The target is an FHA domain-containing protein.

Target sequence: MLGRSTDADVRIDDPGVSRRHCEIRTGTPSTIQDLGSTNGIVVDGQHTTRATLRDGSRIVVGSTTVIYRQAEG

Starting antibody Fv, numbered sequentially along each chain: VH: QVQLVQSGAEVKKPGSSVKVSCKASGGTLSDYEISWVRQAPGQGLEYLGYIFGSDLGANYNEKFKGRVTITADKSTSTAYMELSSLRSEDTAVYYCARYTGGRGYNVPDEYVWGQGTMVTVSS VL: DVVMTQSPLSLPVTLGQPASISCRSSQSLVNSKGISYLNWFQQRPGQSPRRLIYKASNRDSGVPDRFSGSGSGTDFTLKISRVEAEDVGVYYCMQLYFDIDTFGQGTKLEIK

All structures and outcomes here are computed predictions, and none has been checked by experiment.

Light-chain L96 and F98 both hydrogen-bond to target R20 through their backbones, and rest against R20 and L35 respectively. Is L96F+F98I expected to increase affinity?

Prediction: No, a large decrease is expected. The variant has no reliable pose, so contacts cannot explain the loss.

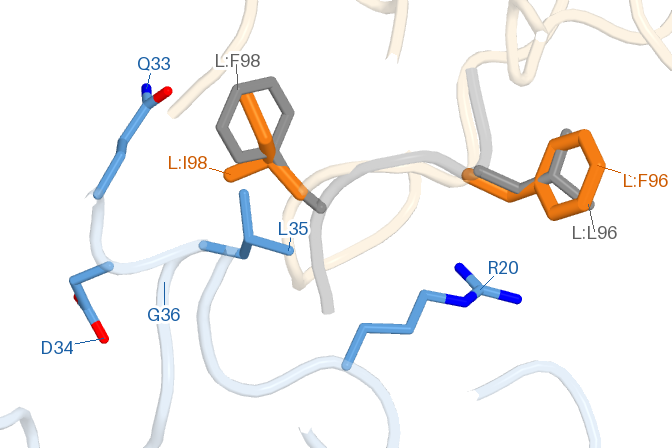
Light-chain L96F+F98I near target R20 and L35, with old side chains gray, new ones orange and target residues blue. In every panel, a dashed line is a polar contact in that particular model; the discussion ignores those that don't recur across predictions.

Light-chain Y97 hydrogen-bonds to target E23 and R25 and, like F98, lies against target L35. Is Y97Q+F98Y an improvement or a regression in binding?

Prediction: A regression. The pose is uncertain, but both swaps add polarity, which may suit the hydrophobic L35 poorly.

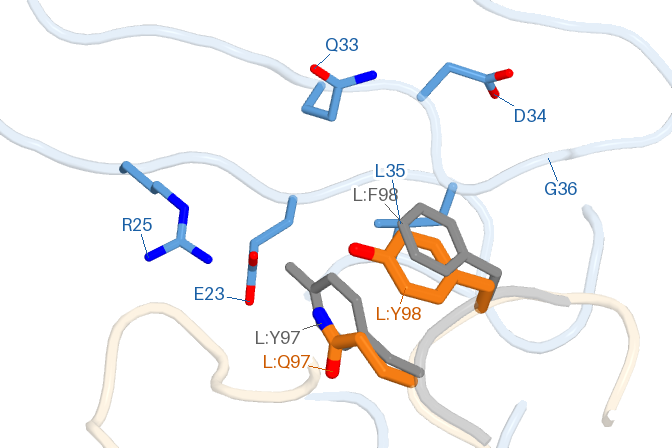
Light-chain Y97Q+F98Y near target E23, R25 and L35.

Heavy-chain R103 touches target T6, while light-chain Y97 meets target E23, R25 and L35. Is R103M+Y97N enhancing, neutral or detrimental for affinity?

Prediction: Detrimental. No dependable pose emerges, and neither swap can be blamed alone.

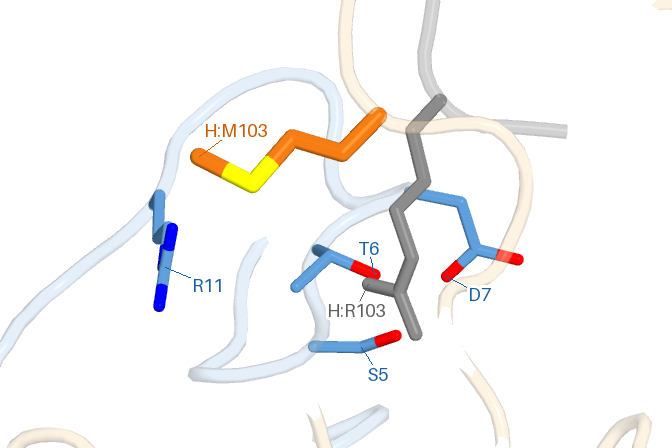
Heavy-chain R103M near target T6 and D7.

Heavy-chain G101 only grazes target D7. Will the target be bound less tightly after G101R?

Prediction: No, much more tightly, and this variant becomes the current lead. The arginine packs against target D7 and R20 and forms a salt bridge with D7. These gains probably outweigh its closeness to the positive R20 and the loss of heavy-chain Y99's hydrogen bond to D7.

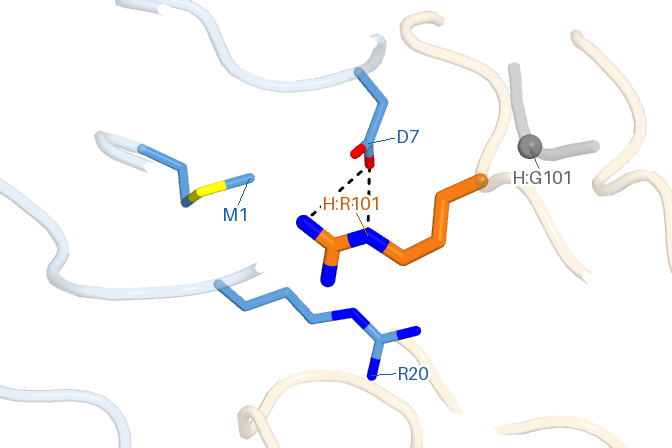
Heavy-chain G101R near target D7 and R20.

Light-chain F98 sets its ring against target L35. Is F98R expected to increase affinity?

Prediction: No, a large decrease is expected. The binder cannot be placed with confidence, but a charged side chain is probably a poor partner for leucine.

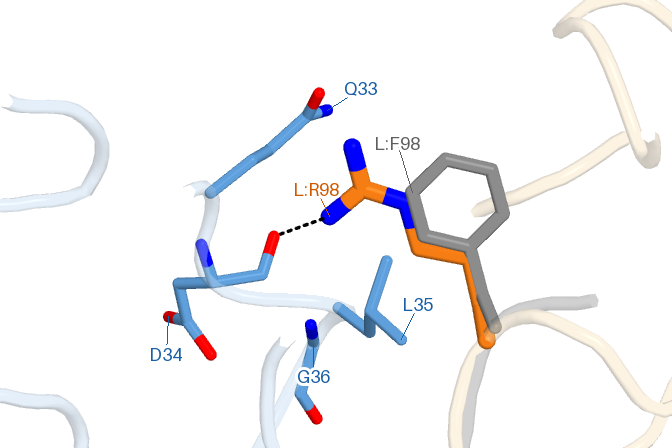
Light-chain F98R near target Q33 and L35.

In the current lead, heavy-chain R103 touches target D7 and forms a salt bridge with D9. Is R103N an improvement or a regression in binding?

Prediction: A regression. Asparagine makes no lasting target contact, and heavy-chain R101 trades its packing against target R20 for T6. A long, positive side chain probably serves these target aspartates better.

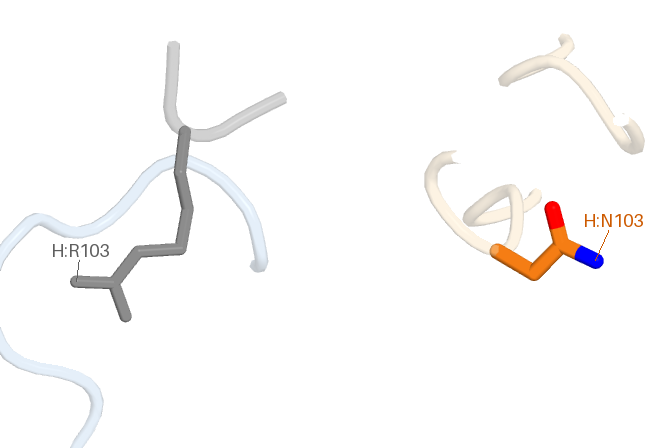
Heavy-chain R103N, with no target residue close enough to draw.

Light-chain Y97 now hydrogen-bonds to target R25 and leans on L35. Is Y97L enhancing, neutral or detrimental for affinity?

Prediction: Detrimental. Leucine only brushes target R20 and L35. The position seems to need tyrosine's reach and hydroxyl group, beyond simple hydrophobicity.

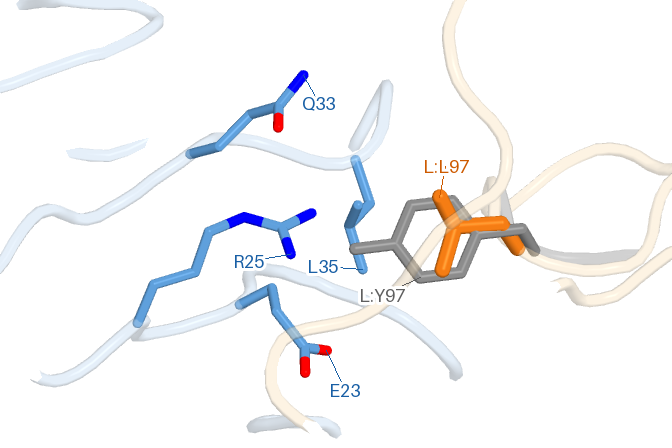
Light-chain Y97L near target E23, R25 and L35.

Light-chain L96 and F98 hold target R20 through backbone hydrogen bonds, and F98 also touches target L35. Will the target be bound less tightly after L96N+F98W?

Prediction: No, more tightly, and both swaps join the current lead. The backbone bonds persist and tryptophan covers target Q33 as well as L35, though heavy-chain E33 loses its hydrogen bond to target S5. The broader ring may help, but this variant does not separate the two swaps.

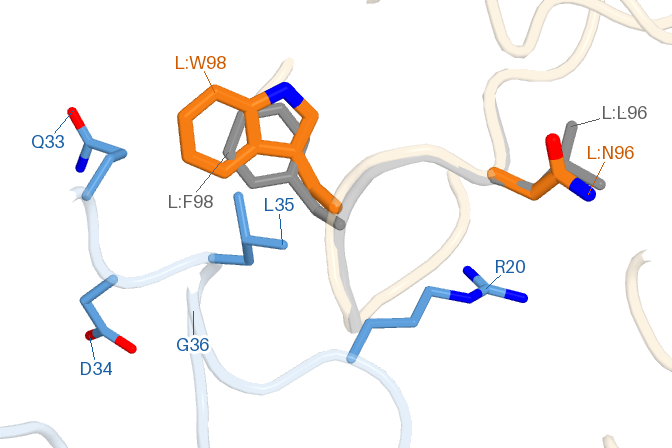
Light-chain L96N+F98W near target R20, Q33 and L35.

Heavy-chain R101 forms a salt bridge with target D7 while lying against the positive R20. Is R101E expected to increase affinity?

Prediction: No, a large decrease is expected. There is no trustworthy pose to inspect. Glutamate could attract R20, but repulsion from D7 plausibly matters more.

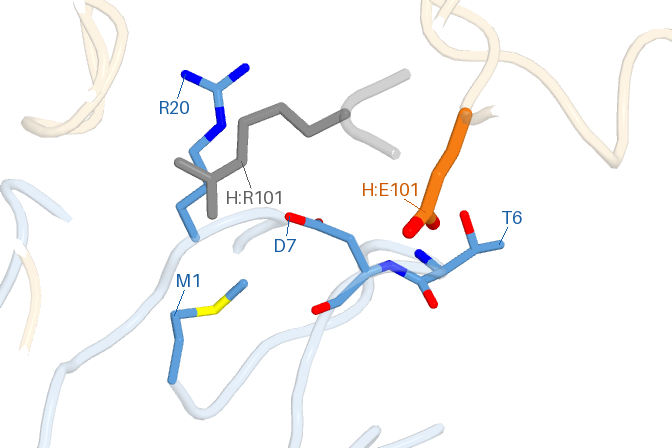
Heavy-chain R101E near target D7 and R20.

Heavy-chain D55, in CDR-H2, touches target P15 and forms a salt bridge with R4. Is D55S an improvement or a regression in binding?

Prediction: A regression. Serine touches and hydrogen-bonds to R4 but leaves P15, and heavy-chain F52 comes away from target R19. The lost packing, or the lost negative charge near R4, may account for it.

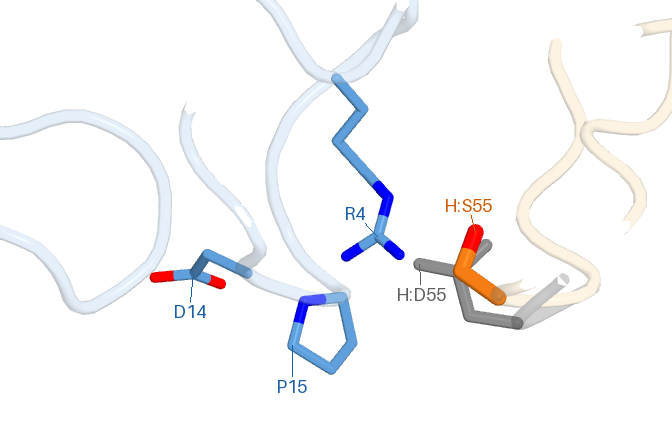
Heavy-chain D55S near target R4 and P15.

Heavy-chain Y50 lies against target R19 and hydrogen-bonds to its backbone. Is Y50T enhancing, neutral or detrimental for affinity?

Prediction: Strongly detrimental. Threonine hydrogen-bonds to R19 without packing against it, and among other shifts, light-chain D99 loses its salt bridge to R19. The aromatic ring probably holds this arginine in place for its acidic partners.

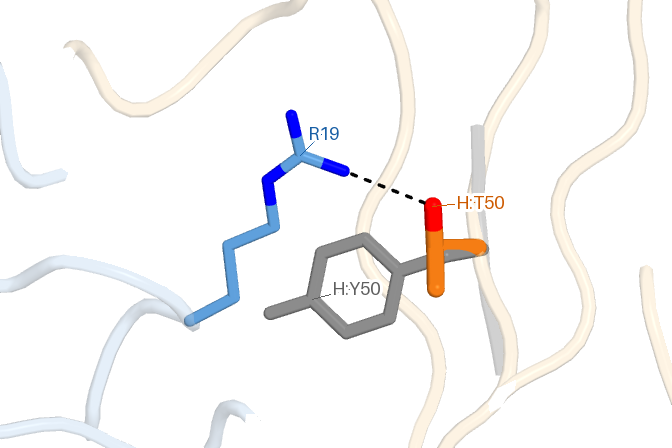
Heavy-chain Y50T beside target R19.

Heavy-chain R101 contacts target D7 and R20, and light-chain W98 covers target Q33 and L35. Will the target be bound less tightly after R101G+W98L?

Prediction: Yes, less tightly. Glycine scarcely reaches D7, and leucine keeps L35 but loses Q33. Light-chain K55 picks up a salt bridge to D7, which may cushion these losses.

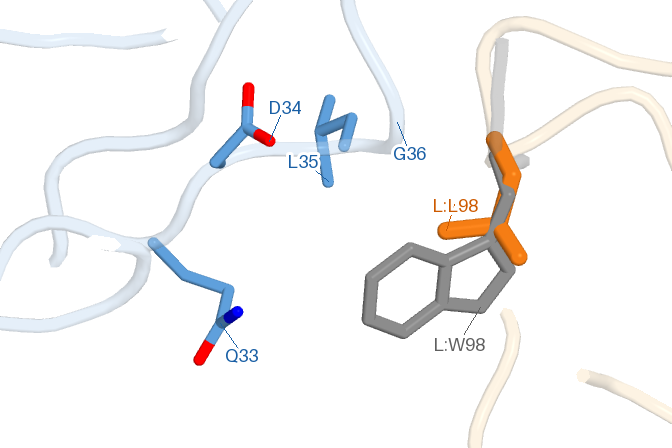
Light-chain W98L near target Q33 and L35.

Light-chain N96 meets target R20 through a backbone hydrogen bond. Is N96Q expected to increase affinity?

Prediction: No, a large decrease is expected. The pose is unresolved, and the contacts do not explain why one extra methylene group costs so much.

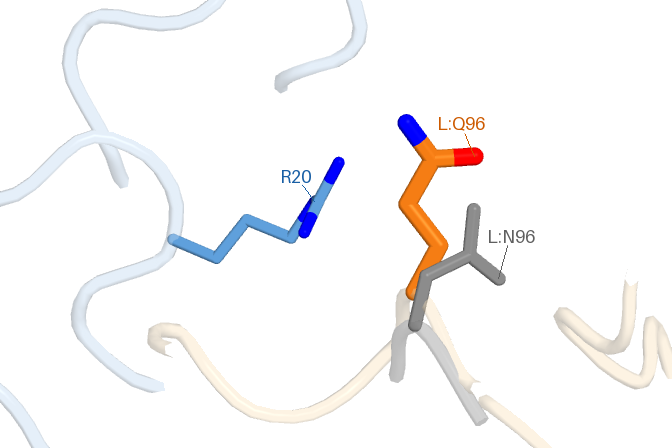
Light-chain N96Q beside target R20.

Heavy-chain Y50 supports target R19 with packing and a hydrogen bond. Is Y50R an improvement or a regression in binding?

Prediction: A large regression. No convincing pose results. As with threonine, the ring is gone, and the added positive charge probably repels R19 too.

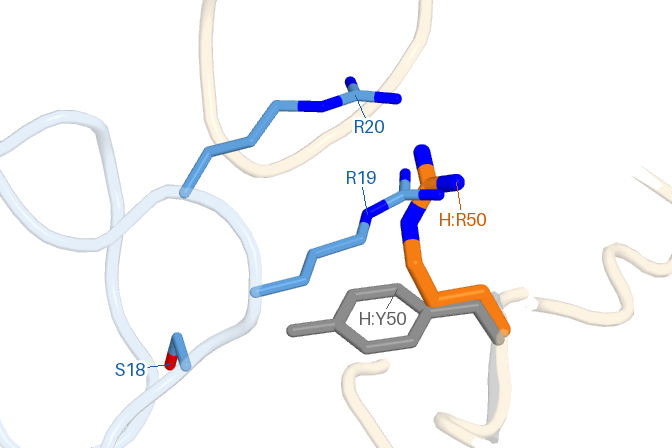
Heavy-chain Y50R near target S18, R19 and R20.

Light-chain W98 spans target Q33 and L35. Is W98L alone enhancing, neutral or detrimental for affinity?

Prediction: Strongly detrimental. Leucine retains L35 and the backbone bond to target R20 but gives up Q33. Light-chain N31 also loses its backbone bond to target R25, and light-chain S32 its packing against target E23, so the large ring may steady neighbouring contacts. Why R101G+W98L suffers less is unclear, though its light-chain K55 salt bridge could contribute.

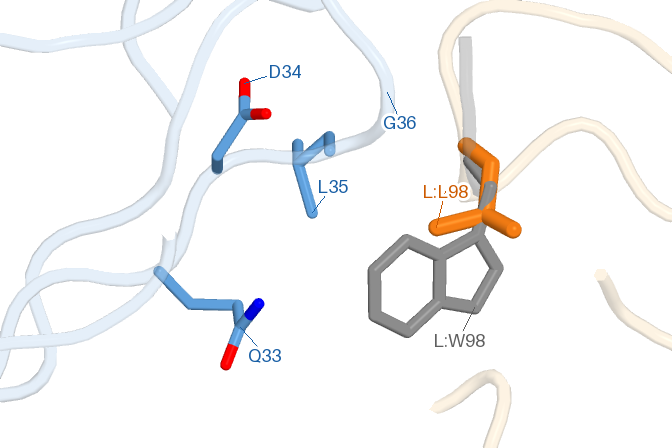
Light-chain W98L near target Q33, D34 and L35.

Heavy-chain D55 pairs with target R4 and rests against P15. Will the target be bound less tightly after D55E?

Prediction: No, more tightly, and the swap joins the current lead. Glutamate itself keeps no stable target contact, but heavy-chain L56 gains a backbone hydrogen bond to R4 and packs against P15. The benefit seems indirect, perhaps from a loop adjustment that also preserves the negative charge.

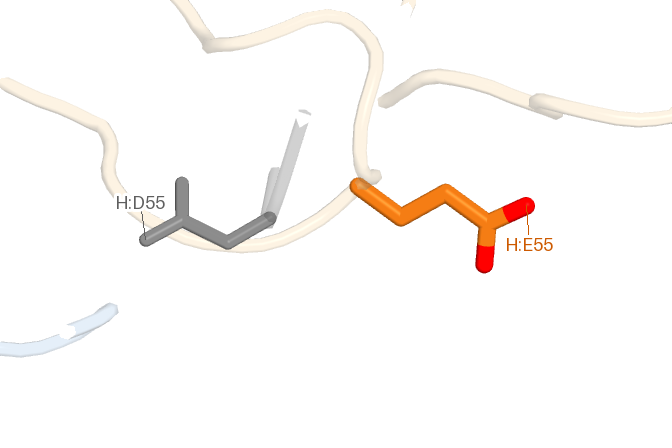
Heavy-chain D55E, with no target residue close enough to draw.

Light-chain W98 lies over target Q33 and L35, with its backbone bonded to R20. Is W98T expected to increase affinity?

Prediction: No, a large decrease is expected. The binder's placement is uncertain, but threonine is probably too small to cover this patch.

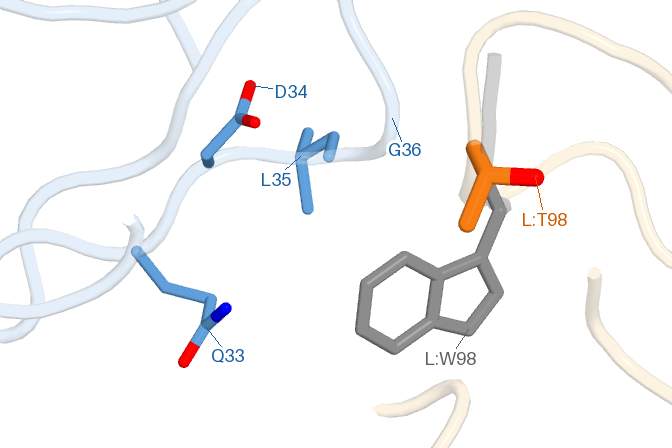
Light-chain W98T near target Q33 and L35.

Heavy-chain R101 pairs with target D7, and light-chain W98 touches target Q33 and L35. Is R101Y+W98F an improvement or a regression in binding?

Prediction: A large regression. Tyrosine rests on target T6 with no salt bridge to D7, and phenylalanine keeps L35 but misses Q33. Heavy-chain S54 and L56 also lose their hydrogen bonds to target R4. Either swap, or both, could be responsible.

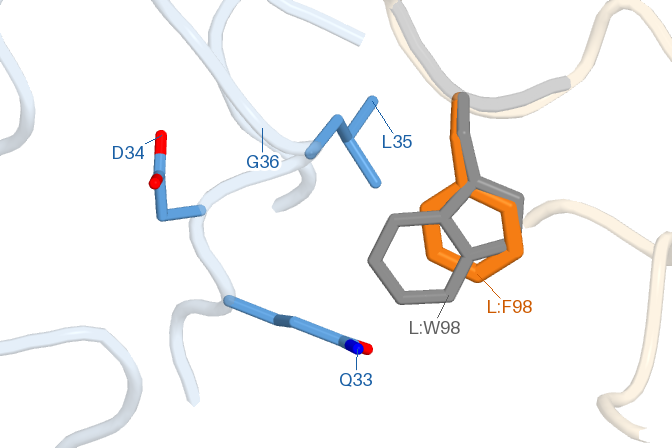
Light-chain W98F near target Q33 and L35.

The best design overall carries heavy-chain D55E+G101R and light-chain L96N+F98W, and is predicted to bind far better than the start.

Final sequence: VH: QVQLVQSGAEVKKPGSSVKVSCKASGGTLSDYEISWVRQAPGQGLEYLGYIFGSELGANYNEKFKGRVTITADKSTSTAYMELSSLRSEDTAVYYCARYTRGRGYNVPDEYVWGQGTMVTVSS VL: DVVMTQSPLSLPVTLGQPASISCRSSQSLVNSKGISYLNWFQQRPGQSPRRLIYKASNRDSGVPDRFSGSGSGTDFTLKISRVEAEDVGVYYCMQNYWDIDTFGQGTKLEIK

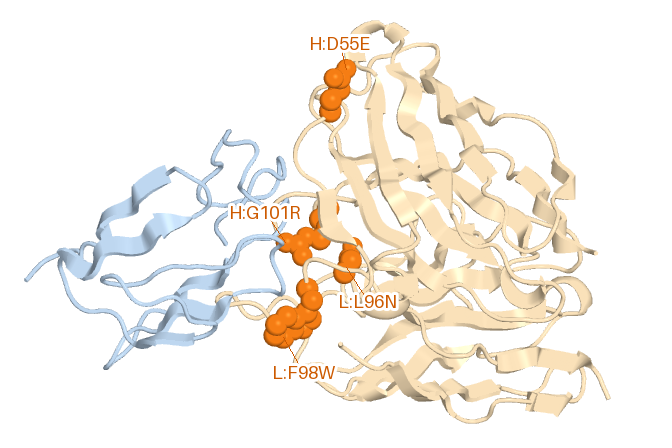
The final complex, with the target pale blue, the binder pale orange and side chains that differ from the start as orange spheres.

Against this target, the predictions favor acidic and aromatic residues around target R19 and R20. Heavy-chain E33 and light-chain D99 and D101 supply the salt bridges, while heavy-chain Y50 and F52 pack against R19. Near target D7, they favor long, positive side chains, with arginine at heavy-chain 101 and 103.

In CDR-L3, they favor tyrosine at light-chain 97 to reach target E23 and R25, and tryptophan at 98 to cover target Q33 and L35. Asparagine at light-chain 96 accompanies that tryptophan, though its own contribution is not isolated. At heavy-chain 55, glutamate fares best, apparently by helping its neighbour engage target R4 and P15.

The predictions disfavor removing the ring at heavy-chain 50, serine at heavy-chain 55, an acid at heavy-chain 101, glutamine at light-chain 96, and smaller or charged replacements at light-chain 98.